# A minibinder on the surface of a GyrI-like protein

The binder covered a mixed surface on a GyrI-like domain-containing protein from Paenibacillaceae: a helix bearing aromatic, small and charged side chains, and a neighbouring patch of strands and loops. The first two helices of the 76-residue minibinder met that target helix, while the long loop between them reached across the patch. All structures and binding outcomes here were computed, with no measured affinities behind them.

Target sequence: MRVSIEQKQPLRVAVIRSECNGKEVRLAWQRVQELLKNHPAVCNDEFGHVIIPEWQWSTGVTTLWTGVEVGGFDDLPDGLETITIPGRKFAKITVKGNRERLEETYAFLTDWFRTEGYERDMNEGSYGYEANRLKPINPFLVPADEIDEFDFDIYAPIKENVQS

Starting binder: SEEERRRAEALDFLLHLPPTPAMNFLGDDDDGGDIERAFARFYTRVLRAYLRSRRIDYSDEEVAELVEEALARKRQ

In silico complex, binder last:
């Protein structure tokens, strides 16, 4: 497992907000797909994103947004929200494997922040996200209690002006 | 003591674990008002991975106590 530091461009996402549970996230995905069926704004069909409000760390994460990248926000159907994730530095790590590997990857990323001198940005307005590959197995279509094969990227926002 | 240091480091690990459960940690049973259980389950699973990587053998009760302590501190 390796963490890479990536400077990412801004990401525009059309999303549905949900409670923080697997069923609600999957229902949000289904609704996004219904609303954006054949919609010209959709500009990336390789990933589905789950967006995390990093500022909820102190109160507990109660909200997730699920959606797809769009080229712009004009003429989007009613019922969608929009988020622009700012261009910035992220710590990236890929979860590829079984559930044990998923757990190990989260532990590894947490220790990376503890030991490598980087600080995760949990200030208001800071977003983390998970880029879920939709092929060969779309994880949004597998029930939360049945999924046991993972291939997704975690993007954790790095606070600017990290000490040296 | 060595045991006190190990426990303190495990707690520090949990205090650095952000509340960012992947959708793949979230179960279908964790809906609505059970966010506290979702956090406890997430922290428990990740703590066990941390402990395995360091060959620390804590009981289920010791793991539960650490998770509850970490969550209590985050509420402050």

Each mutant was made from the running best, initially the starting binder, and compared with it. All mutations were in the binder.

## L17F/K74W

L17F/K74W was predicted to bind far more weakly and was dropped. Binder L17 had rested on target T110 and hydrogen bonded through its backbone to target W57, which binder K74 also touched. The mutant could not be placed reliably. Either aromatic ring may have been too bulky, but the two were not tested separately.

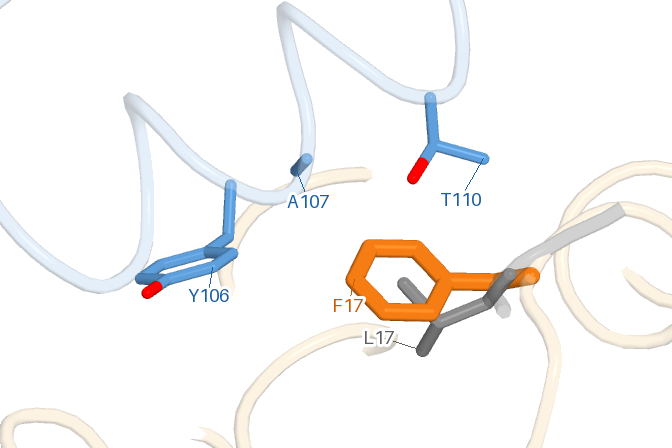
L17F beside target Y106, A107 and T110, with the old side chain gray, the new one orange and target residues blue. Here and below, any dashes link polar atoms that lie close in one sampled model; the text counts only contacts that most of the models share.

## F13P/L15F

With F13P/L15F, predicted affinity fell sharply. Binder F13 had lain against target A107, T110 and R114, whereas binder L15 only grazed target W57. No dependable complex emerged. Proline removed the aromatic ring and may have distorted the first helix, although L15F could also have contributed.

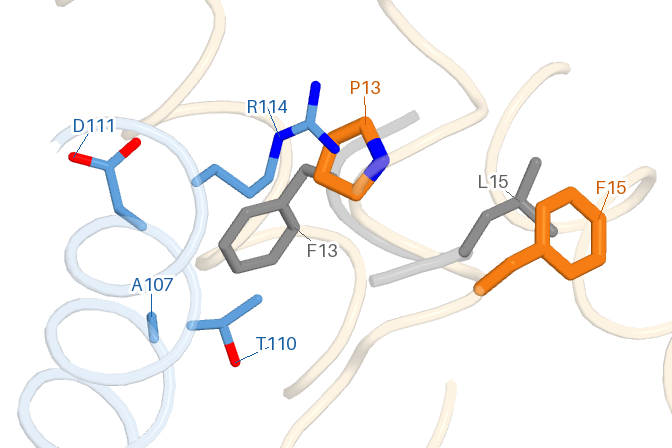
F13P and L15F with target A107, T110, D111 and R114.

## M23T/A40V/R73L

M23T/A40V/R73L left predicted affinity essentially unchanged and was not kept. The shorter threonine retained methionine's contact with target V25 but lost target P139 and F140. Binder positions 40 and 73 had no lasting contact before or after. Gains elsewhere, including a salt bridge from binder D28 to target R26, may have offset the loss.

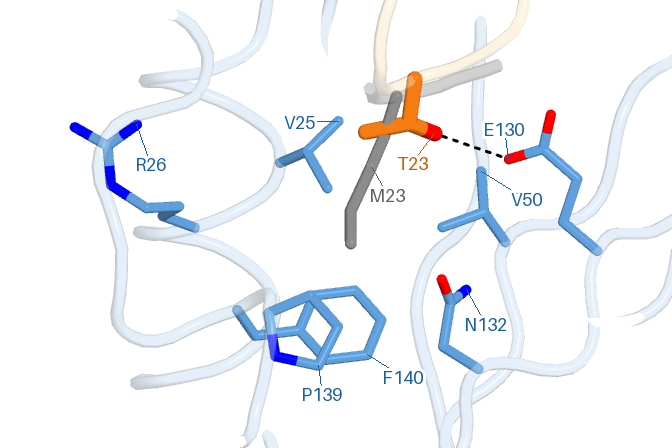
M23T among target V25, R26, P139 and F140.

## F13Y/N24M/G27S

The mutant F13Y/N24M/G27S scored far below the running best. Binder N24 had touched target F150 and made a backbone hydrogen bond to target R99, while binder G27 brushed nearby target loops. With no trustworthy model, the cause stayed open: a hydroxyl added to a packed ring, a lost amide and reduced loop flexibility were all possible.

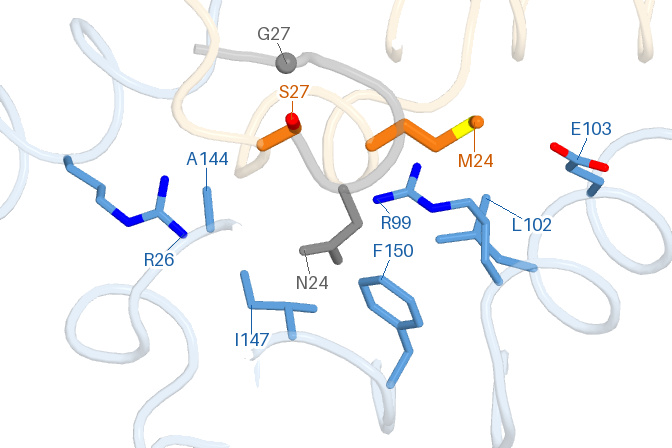
N24M and G27S with target R99, L102, A144 and F150.

## D28Y/D29L/F39Y

The predicted effect of D28Y/D29L/F39Y was negative, so the starting binder remained. Binder D28 had hydrogen bonded to the backbone of target K23; tyrosine bonded to target E103 instead. Binder L29 gained contact with target N21, and binder Y39 kept target G60 while bonding to the backbone of target V61. These gains, and the removal of a like charge near target D145, perhaps failed to repay the lost loop anchor.

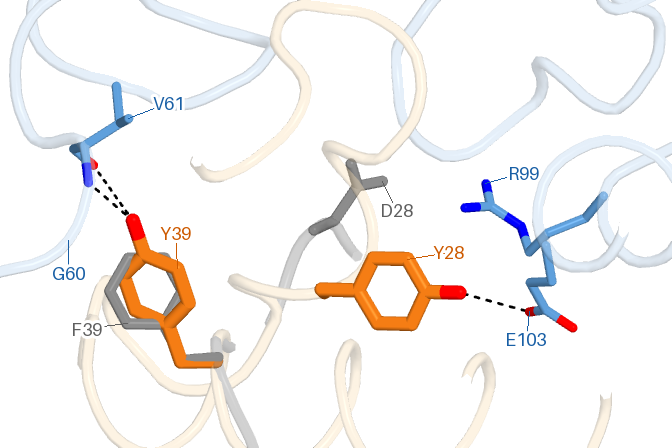
D28Y and F39Y near target G60, V61 and E103, with the old binder laid onto the new pose.

## F39V/Y50F

F39V/Y50F was predicted to bind more tightly and became the running best. Binder F39 had leaned on target G60 and V61, whereas valine met target W57. Position 50 lost its hydroxyl but still only skimmed target A107, D111 and R114. The smaller valine may have let the second helix settle differently, though neither mutation could be credited alone.

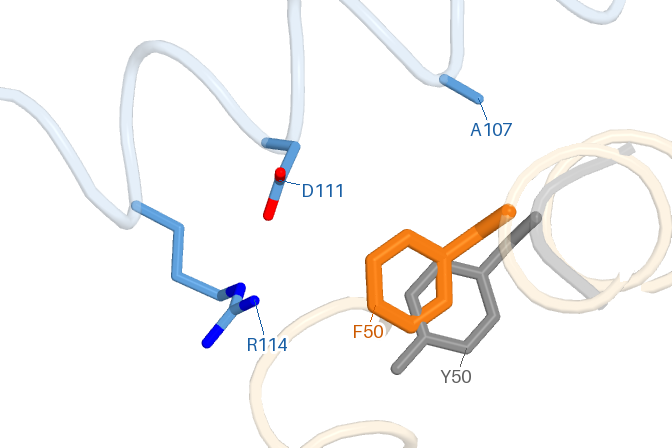
Y50F beside target A107, D111 and R114.

## F25D/I35P

Predicted affinity fell with F25D/I35P. Binder F25 had spanned target L102, E103 and Y106; aspartate kept only L102. Proline lost the contact of binder I35 with target T62. Reduced nonpolar packing was a likely cost, possibly compounded by placing an acid near target E103 and a proline in a helix.

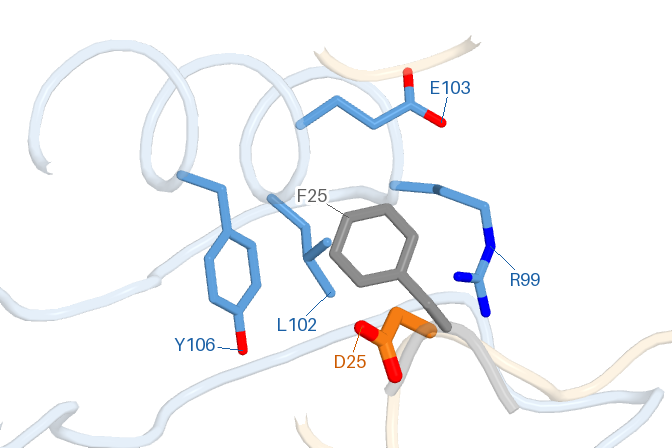
F25D with target R99, L102, E103 and Y106.

## H16L/P19R

H16L/P19R scored below the running best. Leucine preserved histidine's contact with target R114. Arginine exchanged proline's packing against target W57 and M122 for a backbone hydrogen bond with W57 and contact with target T59. Binder D12 also lost its salt bridge to target R114. That loss, or a less rigid loop, may have outweighed the new bond.

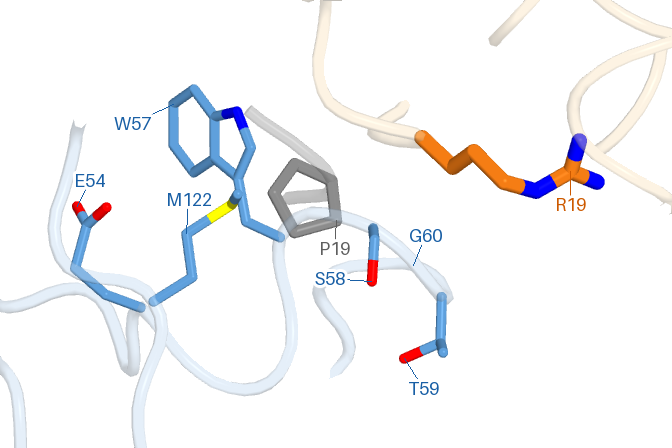
P19R among target E54, W57, T59 and M122.

## E9K/V46E

For E9K/V46E, the predicted effect was strongly negative. Binder E9 had formed a salt bridge with target R114, and binder V46 had sat against target Y106 and A107. No reliable binding arrangement was found. Reversing one charge and introducing another at a nonpolar contact plausibly damaged both sites.

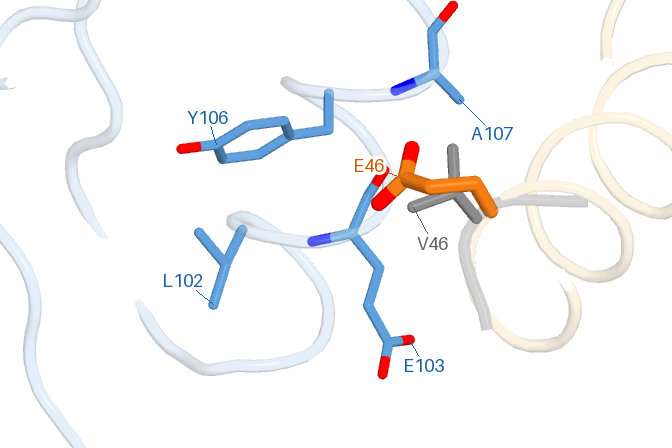
V46E near target E103, Y106 and A107, with the mutant laid onto the earlier design's pose.

## L26K/E36S

L26K/E36S was predicted to bind more weakly. Binder L26 had nestled against target C20 and N21, but lysine lay against target R99 in a shifted pose, and binder A22 lost target Y106. Position 36 had no persistent contact in either form, suggesting, without proving, that the loop mutation mattered more.

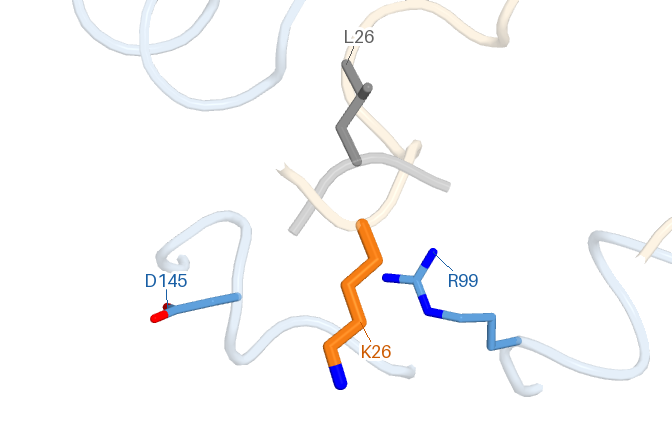
L26K near target R99 and D145, with the old binder laid onto the new pose.

## H16Q/M23Q/R45L

Predicted affinity rose with H16Q/M23Q/R45L, and these mutations joined F39V/Y50F in the running best. Binder Q23 kept methionine's packing against target V25 and V50, adding a hydrogen bond to target N132 and a backbone bond to target E130. Binder L45 retained target E103 without arginine's like charge near target R99, and binder Q16 still touched target R114. Added hydrogen bonding and relieved repulsion could both have helped.

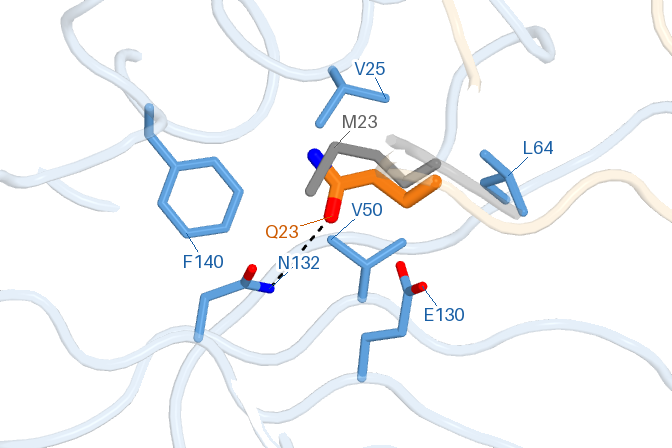
M23Q among target V25, V50, E130 and N132.

## T20G/A22S/L45R

T20G/A22S/L45R scored far below the new running best. Binder T20 had contacted target I52 and P53 and bonded to the latter's backbone; glycine did neither. Serine replaced alanine's packing against target Y106 with hydrogen bonds to Y106 and target E130, while arginine restored the like charge near target R99. The new bonds apparently could not make up for the other changes.

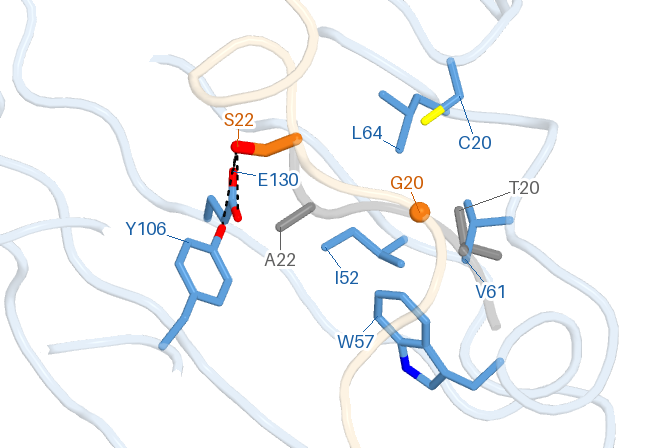
T20G and A22S with target I52, W57, Y106 and E130.

## Q16H/P18F

Q16H/P18F had a negative predicted effect. Histidine kept glutamine's contact with target R114, but binder position 18 left target R120 for target W57 and M122. The pose moved, and binder P19 lost target E54 and W55. The larger ring may have found its contacts at its neighbour's expense.

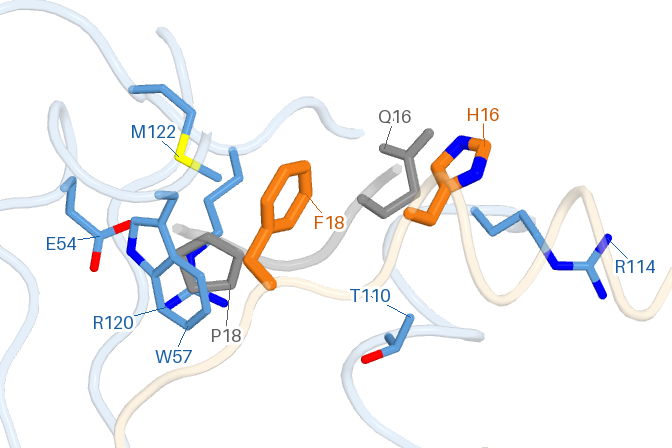
P18F and Q16H with target W57, R114, R120 and M122.

## P18F/N24A/F25D

With P18F/N24A/F25D, predicted affinity fell steeply. Binder N24 had hydrogen bonded to target E130 and N132 while fitting against target L102, F150 and F152. Alanine lacked that amide and much of its reach. However, no credible complex was obtained, and both accompanying mutations had appeared in lower-scoring mutants, so N24A could not take all the blame.

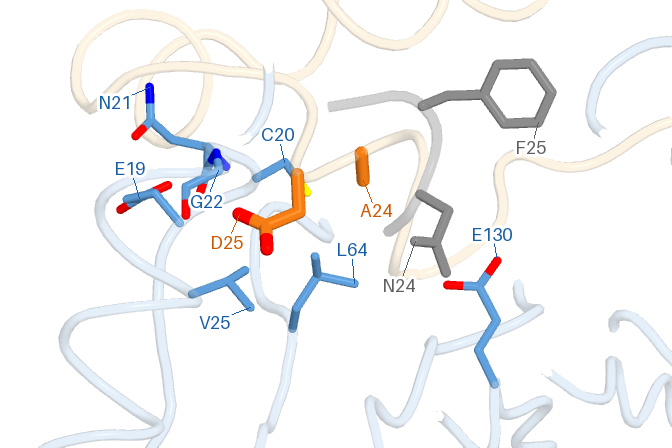
F25D and N24A near target C20, V25, L64 and E130, with the mutant laid onto the earlier design's pose.

## P18F/F25D/G27A

P18F/F25D/G27A was predicted to bind much more weakly. Binder G27 had shared a backbone hydrogen bond with target G22, possibly in a conformation less accessible to alanine. The mutant's placement was too uncertain to check this. Retaining binder N24 was evidently not enough to preserve the modelled interface.

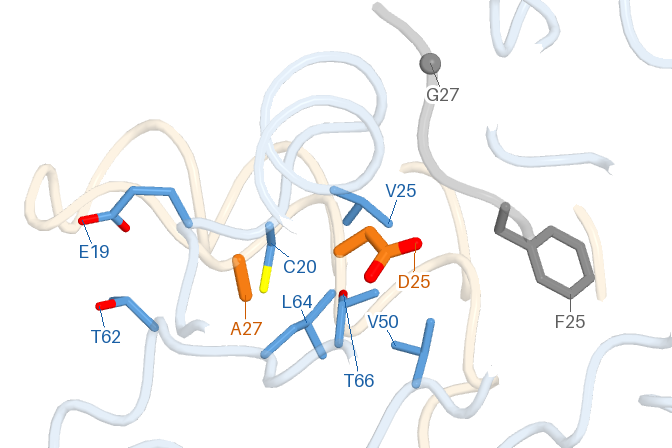
F25D and G27A near target C20, V25, T62 and L64, with the mutant laid onto the earlier design's pose.

## Q16H/T20G

The mutant Q16H/T20G scored below the running best. Histidine again kept target R114, while glycine gave up threonine's hold on target I52 and P53. Binder P19 lost target E54 and W55, as in the earlier T20G mutant. Threonine therefore seemed to help anchor the loop, although it was never changed alone.

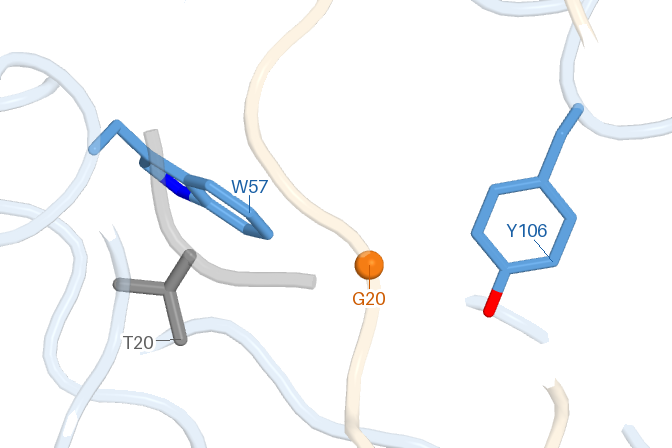
T20G near target W57 and Y106, with the old binder laid onto the new pose.

## E9N/A22K/L26E

The predicted effect of E9N/A22K/L26E was large and negative. Asparagine removed the charge that had paired with target R114, and charged side chains replaced binder A22, against target Y106, and binder L26, against target C20 and N21. Any of these could have disrupted binding; no well-defined complex was available to distinguish them.

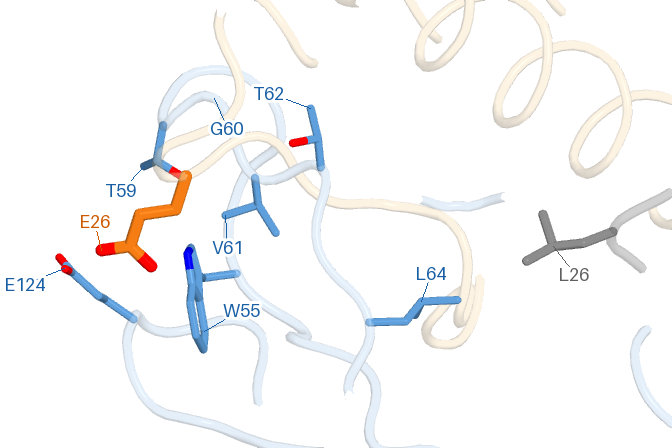
L26E near target W55, V61, T62 and L64, with the mutant laid onto the earlier design's pose.

## The resulting design

The overall best carried H16Q/M23Q/F39V/R45L/Y50F. It was predicted to bind far more tightly than the starting binder, with a confidently modelled interface.

Final binder: SEEERRRAEALDFLLQLPPTPAQNFLGDDDDGGDIERAVARFYTLVLRAFLRSRRIDYSDEEVAELVEEALARKRQ

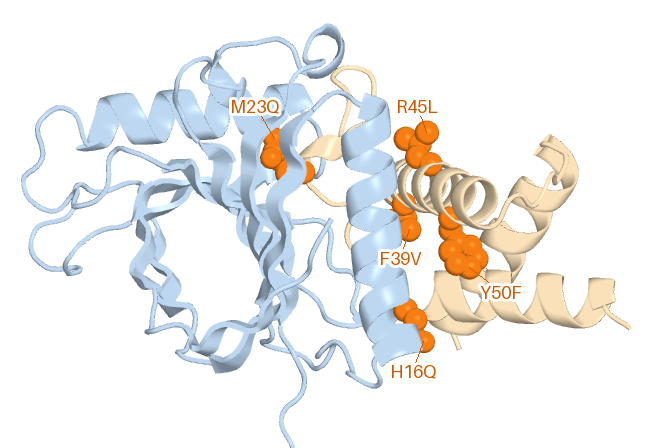
The final complex, with the target pale blue, the binder pale orange and side chains differing from the start as orange spheres.

## What this target wants from a binder

The predictions favored a closely fitted loop, though mutations came in groups and individual preferences remain inferences. Its polar anchors were binder T20 against the backbone of target P53, and the amide-bearing binder Q23 and N24 at target E130 and N132. Around them, the favored loop kept proline at 18 and 19, alanine at 22, an aromatic ring at 25, leucine at 26 and glycine at 27.

On the binder's helices, the predictions favored acids at 9 and 12 facing target R114, phenylalanine at 13 and valine at 46 against the target helix, a compact valine at 39 beside target W57, and an uncharged residue at 45 near target R99.

They disfavored mutants that put proline into helices, larger side chains at binder positions 17 to 19, or charges at binder packing positions 22, 25, 26 and 46. New hydrogen bonds were no guarantee of higher predicted affinity: the favorable example added them while preserving the residue's existing packing.